Student: The binder covers a surface of helices and loops, rich in aromatic side chains, on a glutathione transferase from leotiomyceta.

The target is MQPITLYSHQYGPNPWKVALILEELNIPYETQFVDFSEVKKEPYVKLNPNGRLPAIDDPNTGLQIWESGAIVEYLVEVYDKDHSISSSASAEQWQLKQWLFFQVSGQAPYYGQASWFQKYHPVKIQSAIDRYRNESCRVNGVLESVLEKRDWLVGDKCTYADLSFVAWQRWAPTFAGDDLYKKFPAVGAWMERMQERPTVKKVYADQDRAMAEVEARNV

The starting 88-residue minibinder is SEDDEGLTGPEYVQRLYDRFEELARRYLDGDYSVYDEAMEVWVELAEIASSAGINLDLFFKPLPKARKAFKLFQKVMEKYEEREREKQ

Predicted starting complex, target first:
Amino acid sequence: MQPITLYSHQYGPNPWKVALILEELNIPYETQFVDFSEVKKEPYVKLNPNGRLPAIDDPNTGLQIWESGAIVEYLVEVYDKDHSISSSASAEQWQLKQWLFFQVSGQAPYYGQASWFQKYHPVKIQSAIDRYRNESCRVNGVLESVLEKRDWLVGDKCTYADLSFVAWQRWAPTFAGDDLYKKFPAVGAWMERMQERPTVKKVYADQDRAMAEVEARNV
Amino acid sequence: SEDDEGLTGPEYVQRLYDRFEELARRYLDGDYSVYDEAMEVWVELAEIASSAGINLDLFFKPLPKARKAFKLFQKVMEKYEEREREKQ
């Protein structure tokens, strides 16, 4: 099996979300970092017209795919034949999709907007700050309401539904508040369960090393 | 702008860092006329990183140039808000 190319960035949560799925499925891959100033330009924009990371190139199927959620679905469909992080049951397959779409549309973009308006936007718009921070908290509340009754989002095991949240949830207090896991202890416990997985530990270490290498080159 | 034609992505971003630092220091030294231009440069820099899907909280802390720019941005915003309160 030829390695998949993962187009990534050291500081982008969505590429590391895909790296986690590659690790969980034991898929060989090589990471190619693309500088943020180059993602809207050729050659990368020919691969991904939205000019964001990640994208993959799978030489085994001849496909290039962008959108991290689509990449996750693709990897699971093609490579998770044993359903190690998915399900063969039709109802559960749809539950997995609904949680993935919730992560893609509700967690990631709203955490990003909360950070922008709170810290980086040069015009203080308190109603926008409140709106996006409150939505970030509401997303954790949705997760909490399910996780206080069960260990995993779908079925009785960790799946790509749970794992898809890890990359952004790693930094959740910076988006939703430092007291996040006091307010949402089942979400906190769920994250601890996932962080004990060898794959999550490896992805965290790989990202930390990649970020440290960037910092060292720019001293 | 046409002055940036032909610059690579990294070279353009470096120019934005340098220009923002220049404008921010002028503002903090009392040239308040540069505020709008300084903020336009800041927004362009931060939006390039944000639109690429980068976590800005991680980006602006460890990198020396990014950290410097963010500290200057914070100082300019603090000074701007102070001056606006003094007008009341």

Tutor: The structures are modelled, so every effect on binding is a prediction, not a measurement. Each variant is made from the best design so far, the parent. Edited residues always belong to the binder, and the residues they touch to the target.

Student: Binder Ala52 rests on target Phe36, while Asp57 hydrogen-bonds to Ser115, Tyr120 and Thr174 and forms a salt bridge with Lys119. Is A52L with D57E likely to gain or lose affinity?

Tutor: Likely to lose a great deal, and no reliable binding arrangement emerges. Either longer side chain might disrupt a close fit.

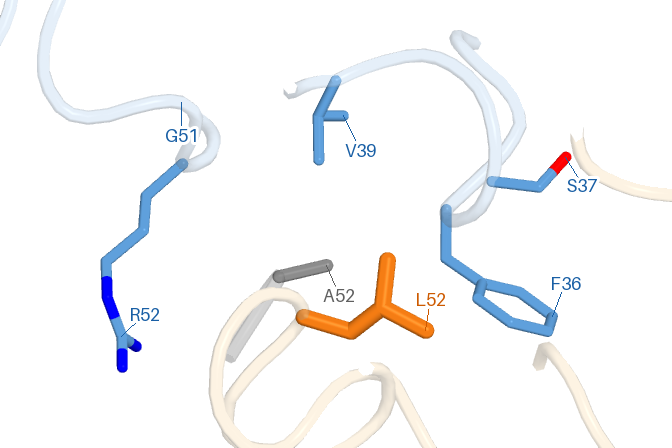
A52L overlaid on the parent's pose near target Phe36 and Val39, with the old side chain gray, the new orange and target residues blue. The close-ups each come from a single predicted structure, whose polar contacts are dashed; only those that persist from model to model count as bonds in the text.

Student: Val13 also lies against target Phe36. What happens to affinity with V13A?

Tutor: Predicted affinity rises, and this becomes the parent. Ala13 only grazes Phe36 and Ser37, so the smaller side chain may let the first helix settle more comfortably.

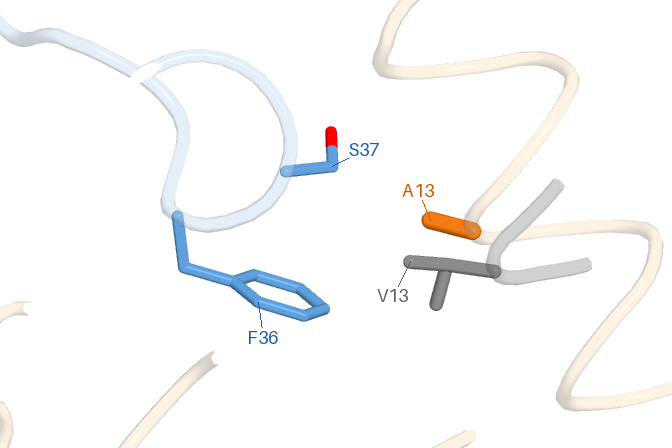
V13A beside target Phe36 and Ser37.

Student: Trp42 hydrogen-bonds to the backbone of target Tyr120. Asn55 touches Pro13 and pairs backbones with Tyr11. Does W42I with N55F make a stronger binder?

Tutor: No, it is predicted to be far weaker, with no dependable placement. Isoleucine cannot supply tryptophan's hydrogen bond, though either edit could be responsible.

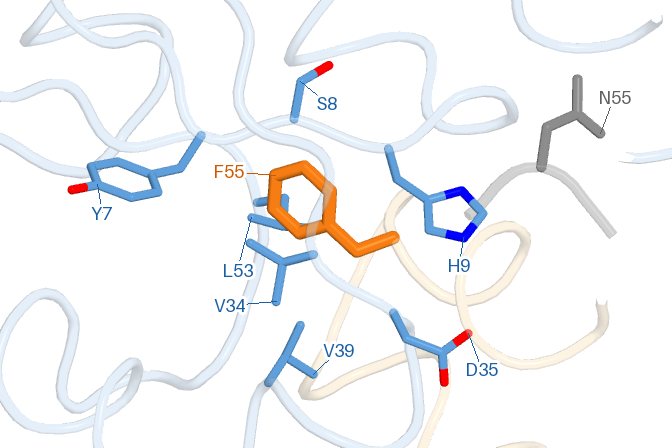
N55F overlaid on the parent's pose, with target His9, Val34 and Leu53.

Student: Is N55F alone, at that same Pro13 contact, expected to increase affinity?

Tutor: No, a large decrease is expected. Phe55 keeps the old contacts and adds target Ser115, Trp168, Trp171 and Phe175, while binder Pro64 leaves Asn218. The ring finds suitable neighbours, so the contacts explain the loss poorly.

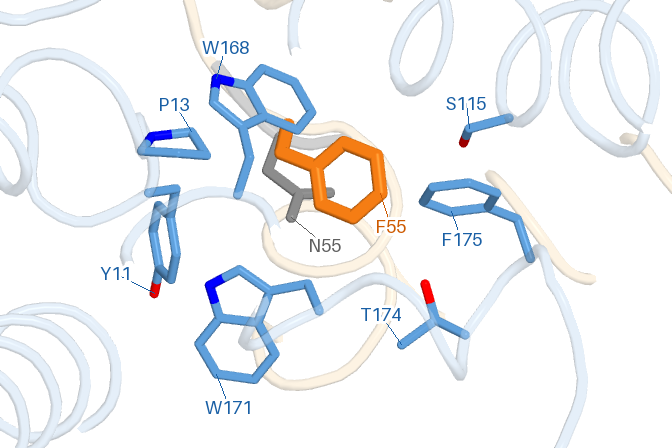
N55F among target Pro13, Trp168, Trp171 and Phe175.

Student: Pro62 touches target Tyr11 and Glu215, and Leu63 touches Val214. Is a gain or loss likely from P62H with L63N?

Tutor: A gain is predicted, and both edits carry forward. Both new residues lie against Tyr11, while binder Leu58 reaches Met211, Pro64 reaches Glu215, and Ser51 gains a backbone hydrogen bond to Lys40. Replacing proline may relax the third helix's end, but neither edit is isolated.

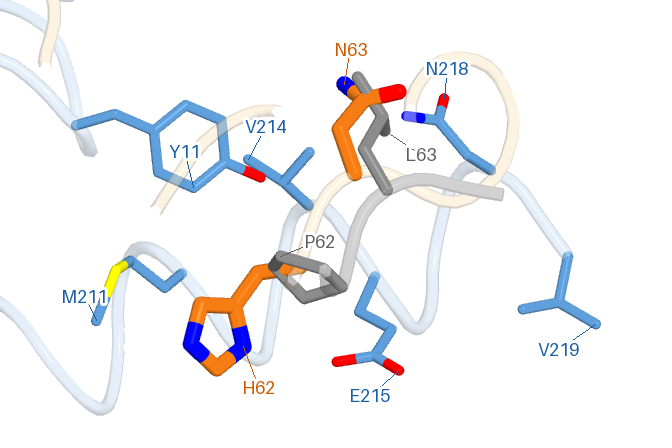
P62H and L63N near target Tyr11, Val214 and Glu215.

Student: Gly9 skims target Ser37, Glu38 and Lys41. What does G9D do to affinity?

Tutor: Modelled affinity falls. Asp9 makes no salt bridge with Lys41, and binder Ala49 loses Phe36 while Ser51 loses its Lys40 bond. A side chain here may hinder close approach.

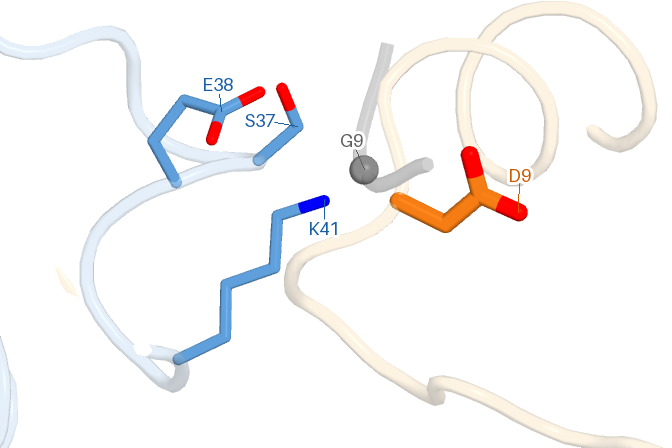
G9D beside target Ser37, Glu38 and Lys41.

Student: Tyr17 brushes target Phe36, and Phe59 sits against Tyr11 and Phe36. Is the Y17F, F59D variant stronger?

Tutor: No, it is predicted to be much weaker and finds no convincing fit. Putting a charge between two aromatic rings is the likelier cause, although Y17F may contribute.

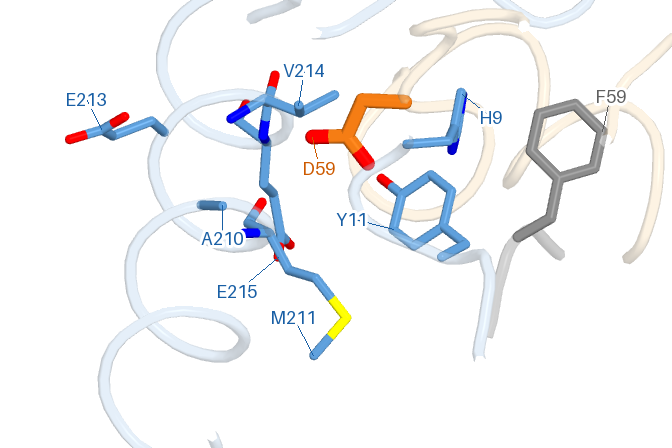
F59D overlaid on the parent's pose, with target His9, Tyr11 and Met211.

Student: Gly53 lightly touches target Gly12, Pro13 and Arg52, while Leu56 meets Trp116 and Tyr120. Should G53M with L56F increase affinity?

Tutor: No, a steep decrease is expected. Met53 reaches Arg52 and Phe56 keeps both partners, but binder Glu47 loses Trp116 and Ala52 loses Val39. The added bulk may wedge the surfaces apart.

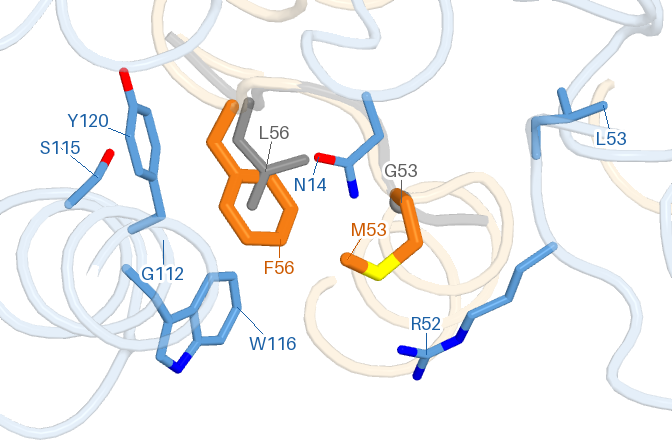
G53M and L56F with target Arg52, Trp116 and Tyr120.

Student: Asp3 hardly reaches target Lys41. Ala52 touches Phe36 and Val39 and pairs backbones with target Leu53. Is D3Y with A52F likely to gain or lose?

Tutor: Likely to lose heavily. Tyr3 finds no lasting partner, and Phe52 adds Lys40 but loses the backbone pairing. Both variants enlarging Ala52 fare badly, suggesting limited room, though each carries another edit.

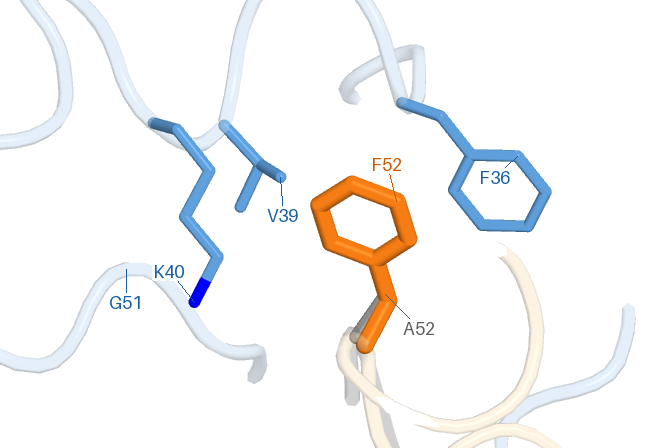
A52F beside target Phe36, Val39 and Lys40.

Student: Ile54 contacts target His9, Tyr11 and Gly12, and Asn55 still meets Tyr11 and Pro13. What happens with I54V and N55F together?

Tutor: Computed affinity rises, giving a new parent. Val54 releases Gly12, and Phe55 again reaches Trp168, Trp171 and Phe175. Trimming its neighbour may let the loop seat the ring without strain. However, binder His62 and Asn63 are also absent from the lone N55F variant, so valine cannot take sole credit.

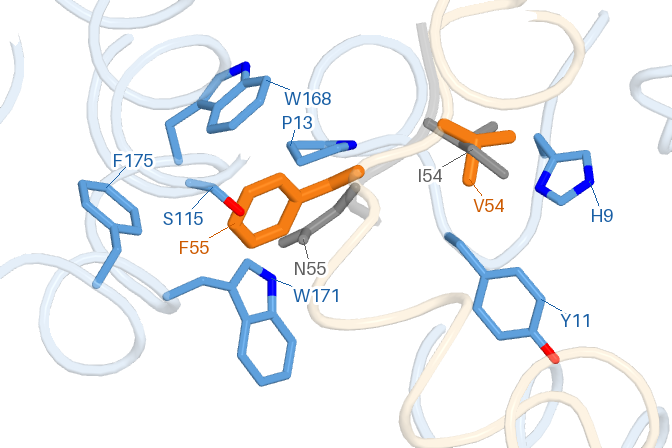
I54V and N55F with target His9, Tyr11, Trp168, Trp171 and Phe175.

Student: Phe59 spans target Tyr11 and Phe36. Is the F59V variant stronger?

Tutor: No, the prediction is weaker binding. Val59 keeps Tyr11 but loses Phe36. Valine is still hydrophobic, so the ring's reach seems to matter.

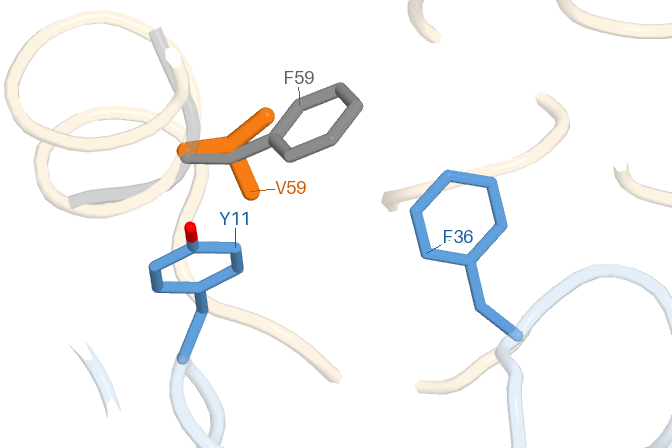
F59V with target Tyr11 and Phe36.

Student: Val43 lies on target Trp116 and Pro122, and Ser51 hydrogen-bonds to Lys40 and Arg52. Is V43N with S51L expected to raise affinity?

Tutor: No, a decrease is expected. Asn43 loses Pro122, and Leu51 keeps only the backbone bond to Arg52. Either a polar group on a greasy patch or the missing serine hydroxyl could account for it.

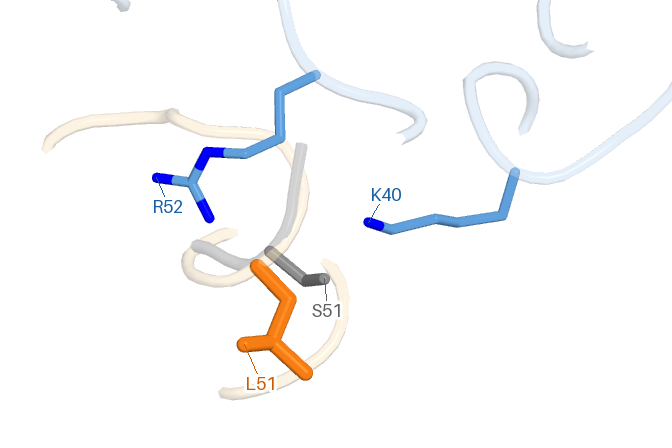
S51L near target Lys40 and Arg52.

Student: Ile48 touches target Phe36, and Phe73 touches Tyr120 and Pro122. Is I48N with F73Y likely to gain or lose?

Tutor: Likely neither: predicted affinity holds, and the parent stays. Asn48 retains Phe36, while Tyr73 keeps Pro122 and hydrogen-bonds to Tyr120's backbone. Both edits may be tolerated, or their effects may cancel.

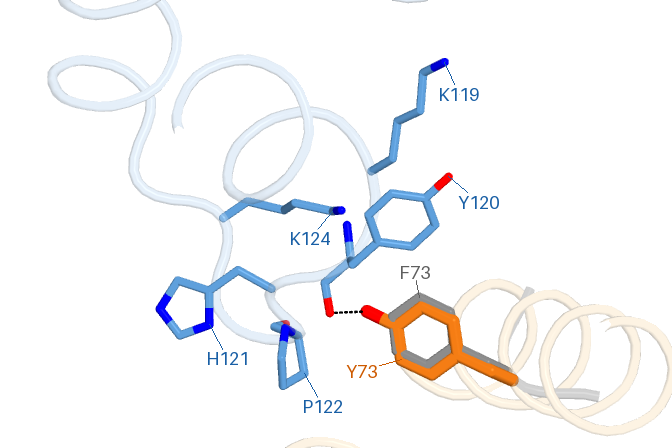
F73Y beside target Tyr120 and Pro122.

Student: Ala49 sits against target Phe36. How does affinity respond to A49H?

Tutor: It is predicted to fall. His49 still meets Phe36, but binder Gly9 loses its bonds to Ser37 and Glu38, and Pro10 leaves Glu38. The larger residue may push the first helix away.

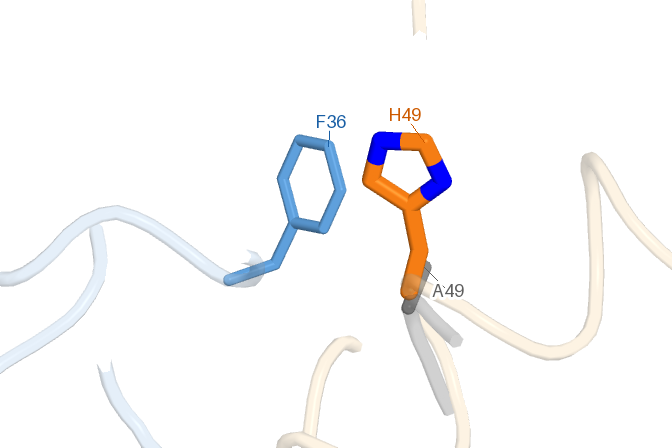
A49H beside target Phe36.

Student: Gly53 grazes target Tyr11, Gly12, Pro13 and Arg52, and Phe70 rests on Tyr120. Does G53I with F70N bind more strongly?

Tutor: No, far more weakly in the model, and the binder sits differently. Ile53 takes the aromatic pocket that binder Phe55 fills in the parent, and Asn70 meets Pro122. Glycine's small size or flexibility may preserve the loop's fit, though neither of its replacements comes alone.

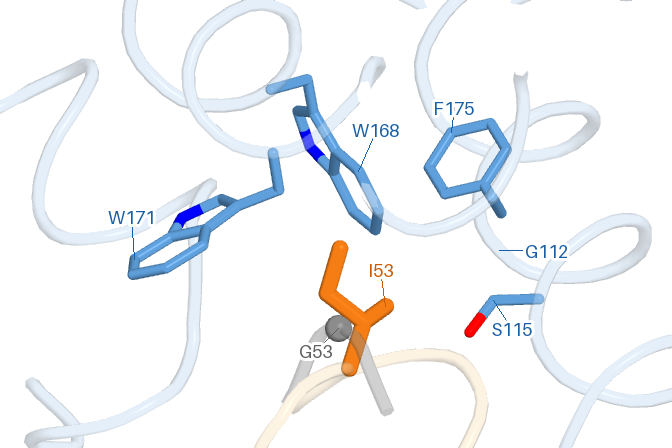
G53I with target Trp168, Trp171 and Phe175, the parent overlaid on the variant's pose.

Student: Asp57 has its polar network with target Ser115, Lys119, Tyr120 and Thr174, and Asn63 touches Tyr11. Should D57I with N63Y increase affinity?

Tutor: No, a decrease is expected. Tyr63 adds Val214 and Asn218, but Ile57 sits among the old partners without hydrogen bonds or a salt bridge. Extra packing probably cannot repay that loss.

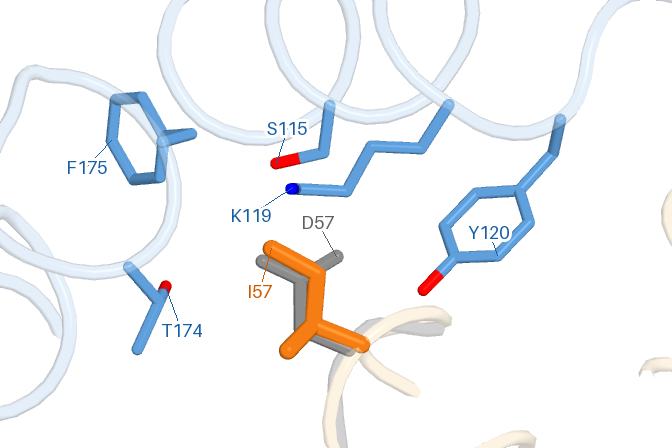
D57I among target Ser115, Lys119, Tyr120 and Thr174.

Student: Pro10 leans on target Glu38, and Phe70 on Tyr120. Is P10L with F70T likely to gain or lose?

Tutor: Likely to lose affinity. Leu10 meets Asp35 and makes backbone hydrogen bonds to Ser37 and Glu38, but Thr70 has no stable contact. Uncovering Tyr120 is a plausible cost, although P10L may share the blame.

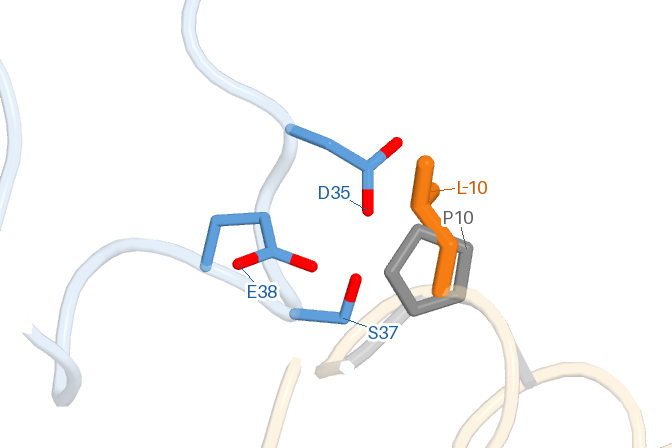
P10L near target Asp35, Ser37 and Glu38.

Student: Which design is best overall?

Tutor: The one carrying V13A, I54V, N55F, P62H and L63N. It is predicted to bind far better than the start, with a confidently modelled interface.

Its sequence is SEDDEGLTGPEYAQRLYDRFEELARRYLDGDYSVYDEAMEVWVELAEIASSAGVFLDLFFKHNPKARKAFKLFQKVMEKYEEREREKQ

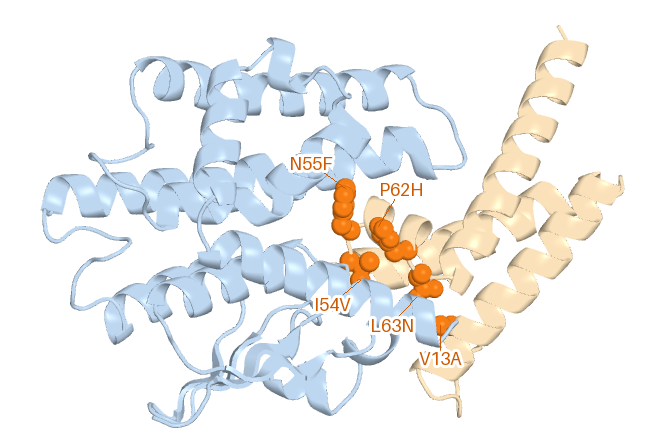
The final complex, with the target pale blue, the binder pale orange and changed side chains as orange spheres.

Student: What does this target want from a binder?

Tutor: The predictions favor a closely fitted central loop and third helix. Binder Phe55 fills the pocket of target Trp168, Trp171 and Phe175, but is favored only in the design that also has Val54, His62 and Asn63. Binder Asp57 supplies a short, charged partner for Ser115, Lys119, Tyr120 and Thr174, and binder Phe59 a ring spanning Tyr11 and Phe36.

Around that core, they favor hydrophobic binder residues at 43, 56 and 70 to cover target Trp116, Tyr120 and Pro122, and serine at 51 to hydrogen-bond with Lys40. They argue against bulk at binder positions 9, 13, 49, 52 and 53, and against trading polar bonds for extra packing, though several of these preferences rest on paired edits.